Biochemist: A tryptophan sits amid the helices of the site on our target, a bacterial homeodomain phBC6A51-type domain-containing protein.

The target reads: MTEVVEMTKAVKTRQLSIEQENAIDLLLMGKSDREVAEAVGVTRQTVWEWRNRNPDFIAALNARRQELWGAQVERLRQLVAKAVDVLEEDLHQNADAKLRQAAAVHILRAVGLYGTDLRPTGHTDPEEIEAERKNDELFKELMLQLS

The starting 64-residue minibinder reads: QEEELREALQQFLKDNEEAQSLEERIEEEGGDYEEEDKLFYLQMKAISSAIEVLEIIEEIHKNQ

Predicted structure:
């Protein structure tokens, strides 16, 4: 064996285990690492390592965030269209509609905020997750030099 | 009902303020992955509260 060339043969599937997929669902529901670990039968440390160190897991979590966000915002937008119709009708016919009008104004602001300004944008490609993590580690080392 | 709508709107404003406060803190001070997960959950909670407000508005309008 005289030469080891980096062979970028197709890396094996980036499939997550069933435990990892279930863990993602629970994390999206706001469960702690301990709660997730108990539910899927692993240690808390394992869950922490998945969400902080495993590029495949992190990319999948980001993809699920973006999917859920898009679905919920789309539903919100559909309901807002109906609410705008109600607001227009209330302005013409119903003096007691002030509470509904205030609610609609707050919701319209939320649609703009969540639909464009706060949309999740994390990488869904594990290779980009890995590259970002390396850059973050370099940045942290640089910051320690300044303290 | 009007009381139900008022309560739902108050819940939404609370959820939205909680999400925005954490987002602003993370933007100013930085956050780790646990804080980003919490932010996502709070934001989804605020969106869900907003949807509930709109469903109640539609219900009240339908009964008129």

Structural biologist: That is the target's W69, facing the binder's second helix. Every structure and binding verdict here is computed, not measured. The residues swapped are always the binder's, and those they touch are the target's.

Biochemist: In helix 1, N16 hydrogen-bonds to Y114; in helix 2, E58 forms a salt bridge with K82. What is the expected outcome of N16E+E58I?

Structural biologist: Probably much improved binding, making this our reference, the design that later swaps build on. I58 rests against K82 and A83, while E16 grazes R109 and Y114. Nonpolar packing may outweigh the lost salt bridge, though either swap could be responsible.

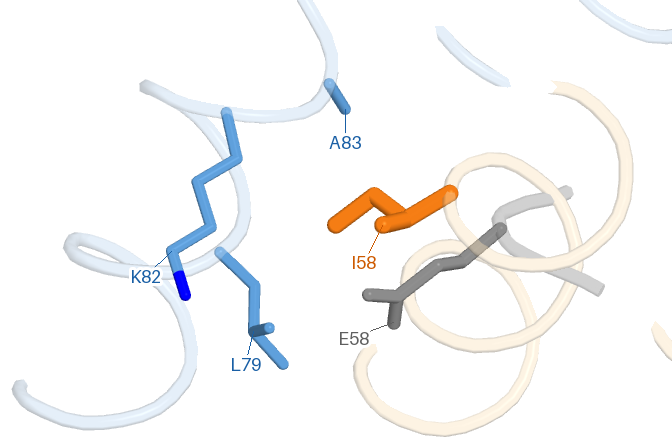
E58I beside L79, K82 and A83, with the old side chain gray, the new one orange and target residues blue. These views use one predicted model apiece and draw its polar contacts as dashes; the text counts only contacts that most of the models share.

Biochemist: L9 lies against A103, and the terminal Q64 brushes D90 and R100. True or false: L9Q+Q64G binds about as well as the reference?

Structural biologist: False; it is predicted to bind worse. Q9 hardly reaches A103, and G64 has no lasting contact. A polar amide probably suits that alanine less than leucine does.

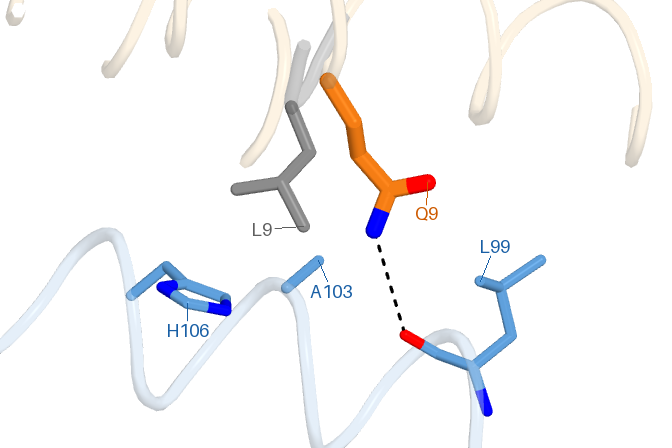
L9Q near target L99, A103 and H106.

Biochemist: L54 touches L79, V80 and I107, while E55 pairs with R75. Is L54D+E55Y predicted to bind more strongly?

Structural biologist: No, far more weakly. Y55 hydrogen-bonds to R75, but D54 puts a carboxylate against L79 and I107. Burying that charge is the likely cost.

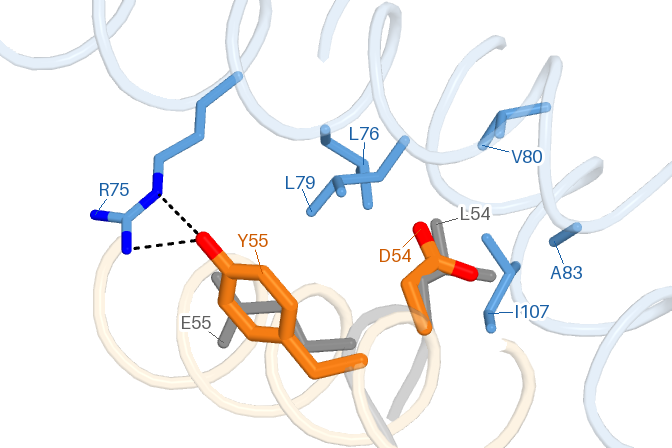
L54D+E55Y among target R75, L79, V80 and I107.

Biochemist: In helix 1, L13 meets H106 and E23 skims L118. Might L13H+E23R bind more poorly?

Structural biologist: No; it should bind better, and it becomes the reference. H13 keeps the H106 contact, R23 settles against L118, and binder Y33 gains a hydrogen bond to target D33. Arginine's longer reach may help, but neither swap is tested alone.

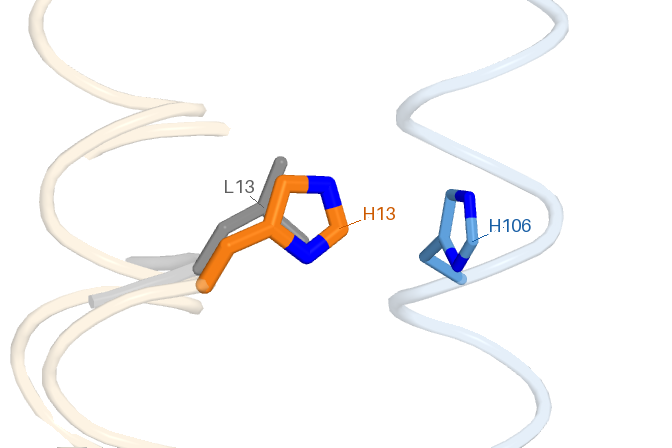
L13H beside target H106.

Biochemist: Y33 touches D33, W48, R51 and N52, and D37 pairs with R51 and R65. Q43 meets W69 and Y114, and L54 has its nonpolar patch. What is expected of Y33G+D37G+Q43F+L54A?

Structural biologist: Probably improved binding, so all four enter the reference. The glycines surrender most of those contacts, and A54 keeps only L79. F43 spans W69, Y114 and L118, and binder E16 now hydrogen-bonds to Y114. The added aromatic packing plausibly outweighs the losses.

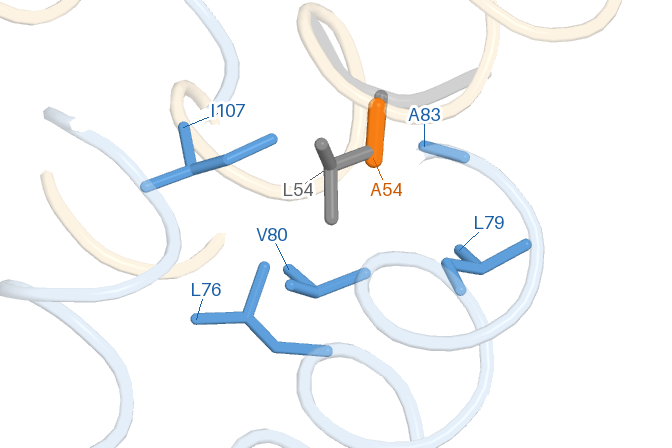
L54A facing target L79, V80 and I107.

Biochemist: At the binder's ends, E2 brushes D96 and L99, and Q64 brushes D90, A95 and R100. True or false: E2W+Q64E leaves binding about equal?

Structural biologist: False; predicted binding is worse. W2 lies on A97 and R100, and E64 pairs with R100. However, binder I60 loses R100 and binder H61 loses its hydrogen bond to D90, so the new contacts may displace better ones.

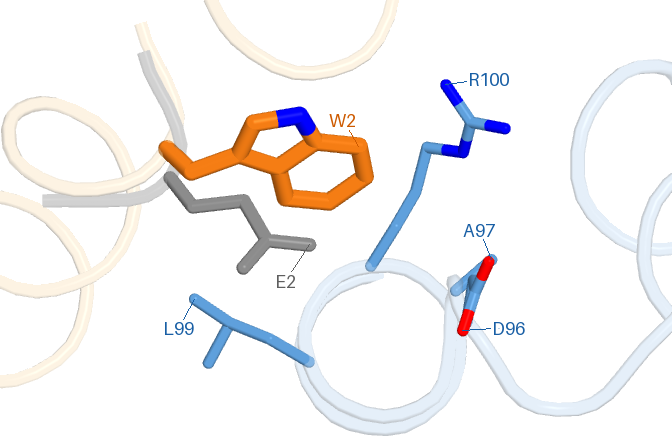
E2W near target D96, A97, L99 and R100.

Biochemist: L9 touches A103 and H106, and Y41 covers M29 and G30. Is L9N+Y41P predicted to bind more strongly?

Structural biologist: No, much more weakly. N9 keeps only A103, while P41 retains both partners. Proline may disturb helix 2, and a polar residue again seems a poor substitute for L9.

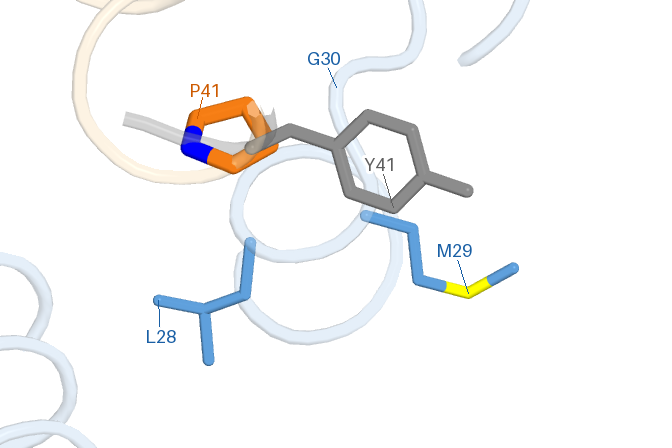
Y41P beside target L28, M29 and G30.

Biochemist: I47 nestles among W69, Q72 and Y114, and I57 among A83, A103 and A104. Might I47N+I57K bind more poorly?

Structural biologist: Yes, far poorer binding is expected. N47 hydrogen-bonds to Q72 and the Y114 backbone, but K57 finds no stable partner and the binder shifts. Both sites probably prefer nonpolar side chains.

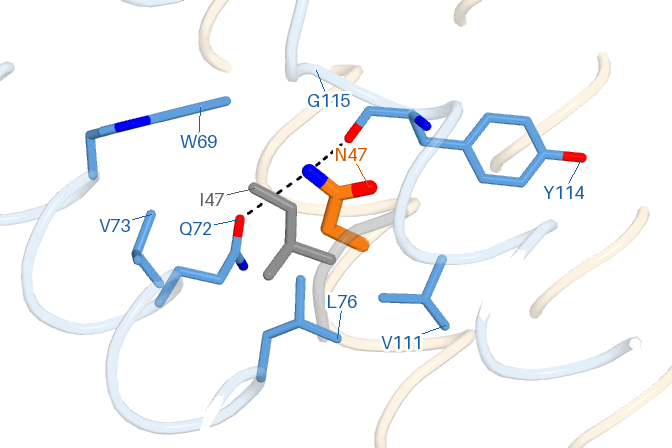
I47N among target W69, Q72 and Y114.

Biochemist: K38 grazes G30, while E55 pairs with R75 and leans on L79. True or false: K38H+E55I binds about as well as the reference?

Structural biologist: True, about equally in the prediction, and the reference stays. H38 still grazes G30, and I55 keeps L79. The salt bridge appears dispensable, perhaps because water competes for those charges.

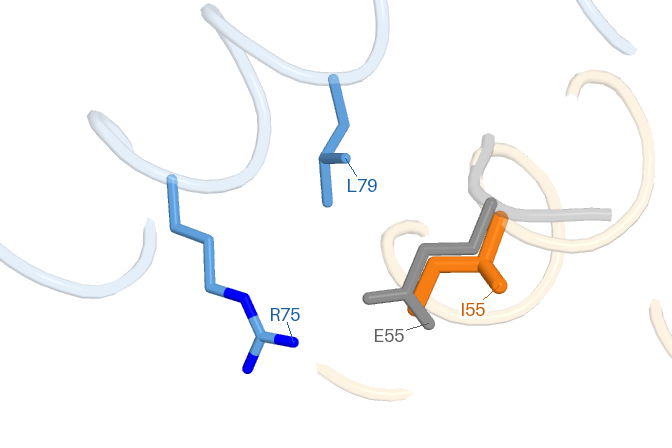
E55I beside target R75 and L79.

Biochemist: L5 touches L99 and R100; E16 pairs with R109 and hydrogen-bonds to Y114. What should come of L5I+E16R?

Structural biologist: Probably greatly diminished binding. I5 keeps both partners, but R16 loses the salt bridge and only skims Y114. A positive charge near R109 is the likelier culprit.

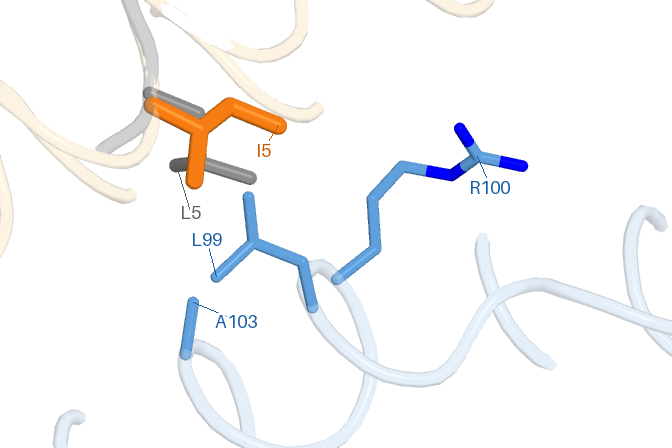
L5I near target L99, R100 and A103.

Biochemist: E34 touches S32 and hydrogen-bonds to the backbone of the like-charged D33. A50 sits against L76 and I107. True or false: E34Q+A50L changes little?

Structural biologist: False; modelled binding is far worse. Q34 keeps those contacts without the repulsion. L50 adds H106, but binder R6, L9 and F12 each lose a contact, suggesting that its bulk pushes helix 1 away.

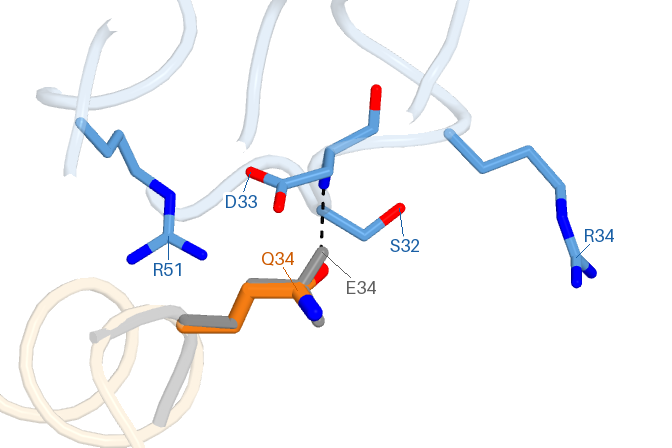
E34Q beside target S32, D33, R34 and R51.

Biochemist: F40 fits among L28, R65, L68 and W69, and V53 touches I107. With E16 at R109 and I47 at W69, is E16D+F40Y+I47L+V53A predicted to bind more strongly?

Structural biologist: No, far more weakly. D16 loses the salt bridge, Y40 leaves L68 and hydrogen-bonds to the R65 backbone, L47 adds V73, and A53 scarcely reaches I107. Several small misfits may add up.

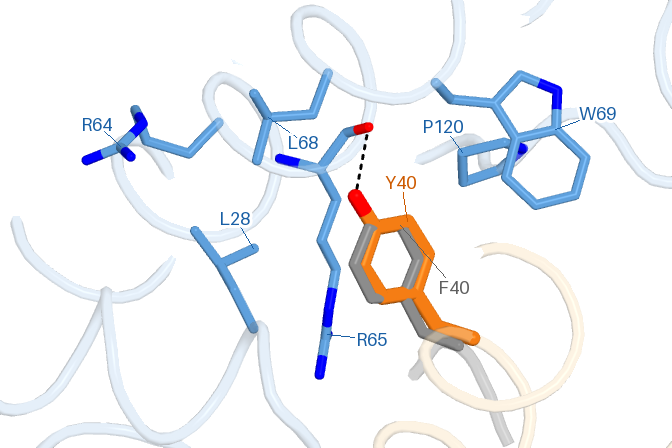
F40Y among target L28, R65, L68, W69 and P120.

Biochemist: E2 has only glancing contacts, and S48 hydrogen-bonds to Q72. Might E2P+S48P bind more poorly?

Structural biologist: Yes, much poorer binding is expected. P2 brushes L99, and P48 loses the hydrogen bond. Lacking a backbone amide hydrogen, proline probably also distorts the middle of helix 2.

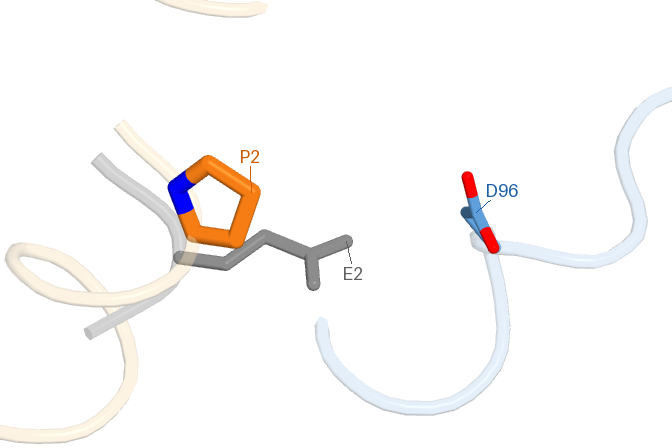
E2P near target D96.

Biochemist: E34 adjoins D33, F40 meets L28 and W69, A46 skims Y114, and I58 touches K82 and A83. What is expected of E34R+F40L+A46K+I58T?

Structural biologist: Probably greatly diminished binding. No reliable bound arrangement emerges, so contacts cannot explain the loss.

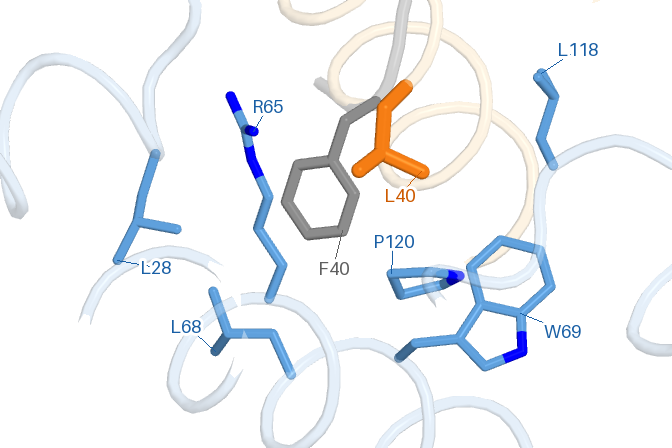
F40L with target L28, R65, L68 and W69.

Biochemist: E2 and L5 lie by L99, E34 by D33, and I47 by W69. True or false: E2Q+L5M+E34L+I47M roughly matches the reference?

Structural biologist: False; it should bind worse. Q2 and M5 keep their contacts, M47 adds V73, and L34 reaches R51 but loses the hydrogen bond to D33. That loss or methionine's flexibility could be responsible.

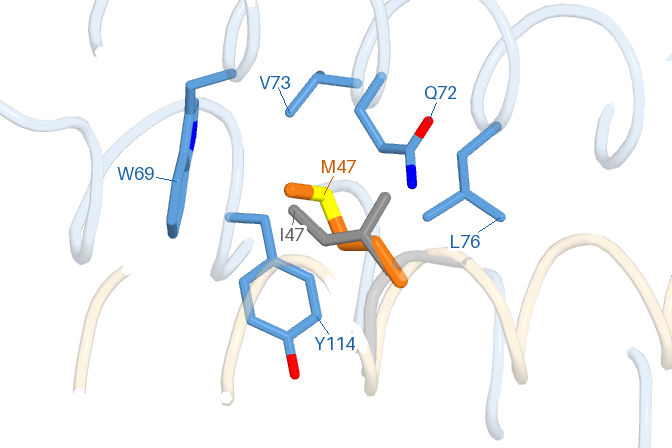
I47M among target W69, Q72, V73 and Y114.

Biochemist: E2 grazes D96, while H61 touches V86 and E89 and hydrogen-bonds to D90. Is E2R+H61Y predicted to bind more strongly?

Structural biologist: No, much more weakly, although R2 forms a salt bridge with D96. Y61 trades the D90 hydrogen bond for one to the E89 backbone. Histidine may fit this acidic edge better, but the contacts hardly explain so large a drop.

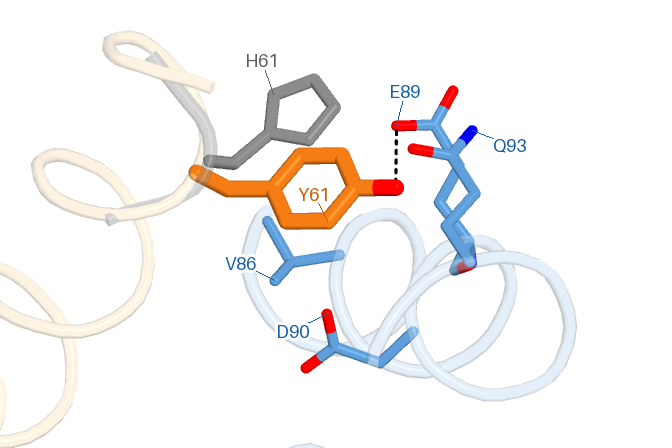
H61Y beside target V86, E89 and D90.

Biochemist: F40 and M44 both touch L68 and W69, with F40 also reaching L28 and R65, and M44 reaching Q72. Might F40M+M44F bind more poorly?

Structural biologist: Yes, far poorer binding is expected. M40 holds only R65 and P120, and F44 exchanges Q72 for R65. Moving the ring one helical turn apparently leaves the space beside L28 unfilled.

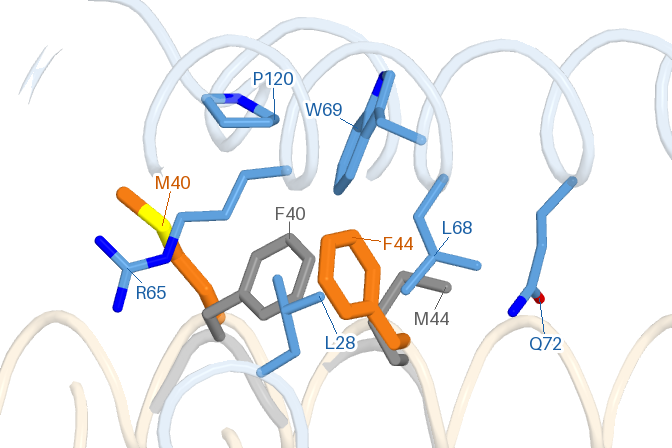
F40M+M44F among target L28, R65, L68, W69 and Q72.

Biochemist: L5 rests on L99 and R100, and I47 on W69, Q72 and Y114. What should come of L5A+I47H?

Structural biologist: Probably much weaker binding. A5 loses R100, and H47 gains L76 but leaves W69. Both swaps plausibly thin the nonpolar packing.

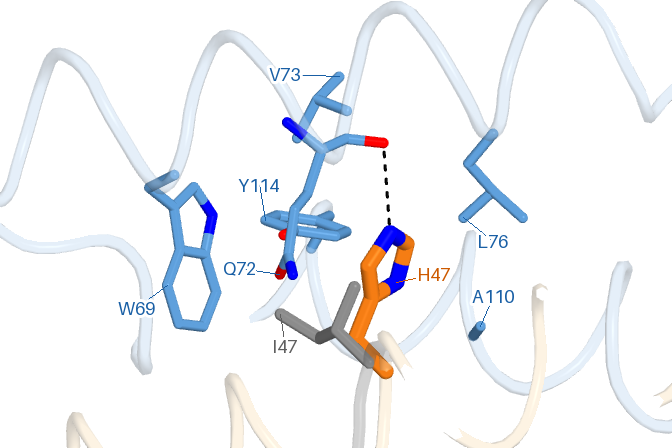
I47H among target W69, Q72, L76 and Y114.

Biochemist: I57 contacts A83, A103 and A104, and I58 contacts K82 and A83. True or false: I57V+I58W binds about as well as the reference?

Structural biologist: False; it is predicted to bind far worse. V57 touches only V86, W58 keeps only K82, and binder H61 loses its hydrogen bond to D90. Isoleucine's shape seems better matched to this alanine-lined surface.

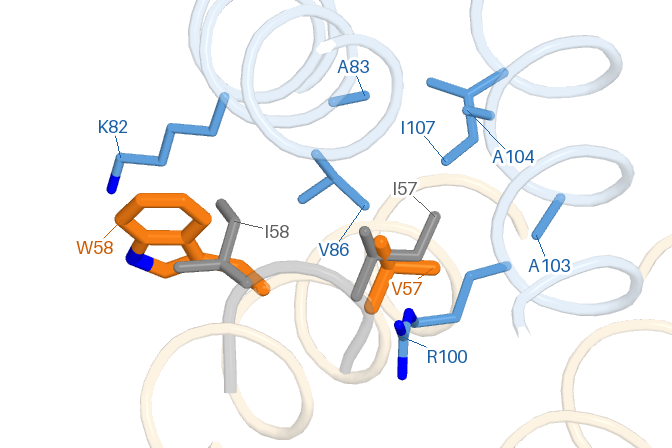
I57V+I58W near target K82, A83, V86, A103 and A104.

Biochemist: Which design comes out best overall?

Structural biologist: The one carrying L13H+N16E+E23R+Y33G+D37G+Q43F+L54A+E58I. It is predicted to bind far better than the start, with a confidently modelled interface.

It reads: QEEELREALQQFHKDEEEAQSLRERIEEEGGDGEEEGKLFYLFMKAISSAIEVAEIIIEIHKNQ

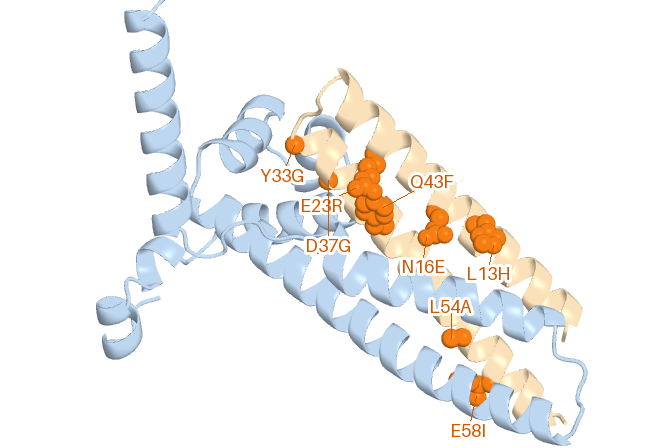
The whole complex, with the target pale blue, the binder pale orange and side chains changed from the start as orange spheres.

Biochemist: So what does this target want from a binder?

Structural biologist: The predictions favor a long nonpolar face on helix 2, though grouped swaps leave individual contributions uncertain. Aromatic F40 and F43, with M44 and I47, surround target W69. Small A50 and A54, with I51, cover target L76 and L79, while I57 and I58 fit around target A83.

On helix 1, they favor leucines at 5 and 9 and a glutamate at 16 that reaches target R109 and Y114. Binder S48 and H61 add hydrogen bonds along helix 2, whereas the salt bridges from binder positions 37, 55 and 58 appear expendable. They argue against prolines within helix 2, bulk at 50, a positive charge at 16, and polar or charged side chains at 9, 47, 54 and 57.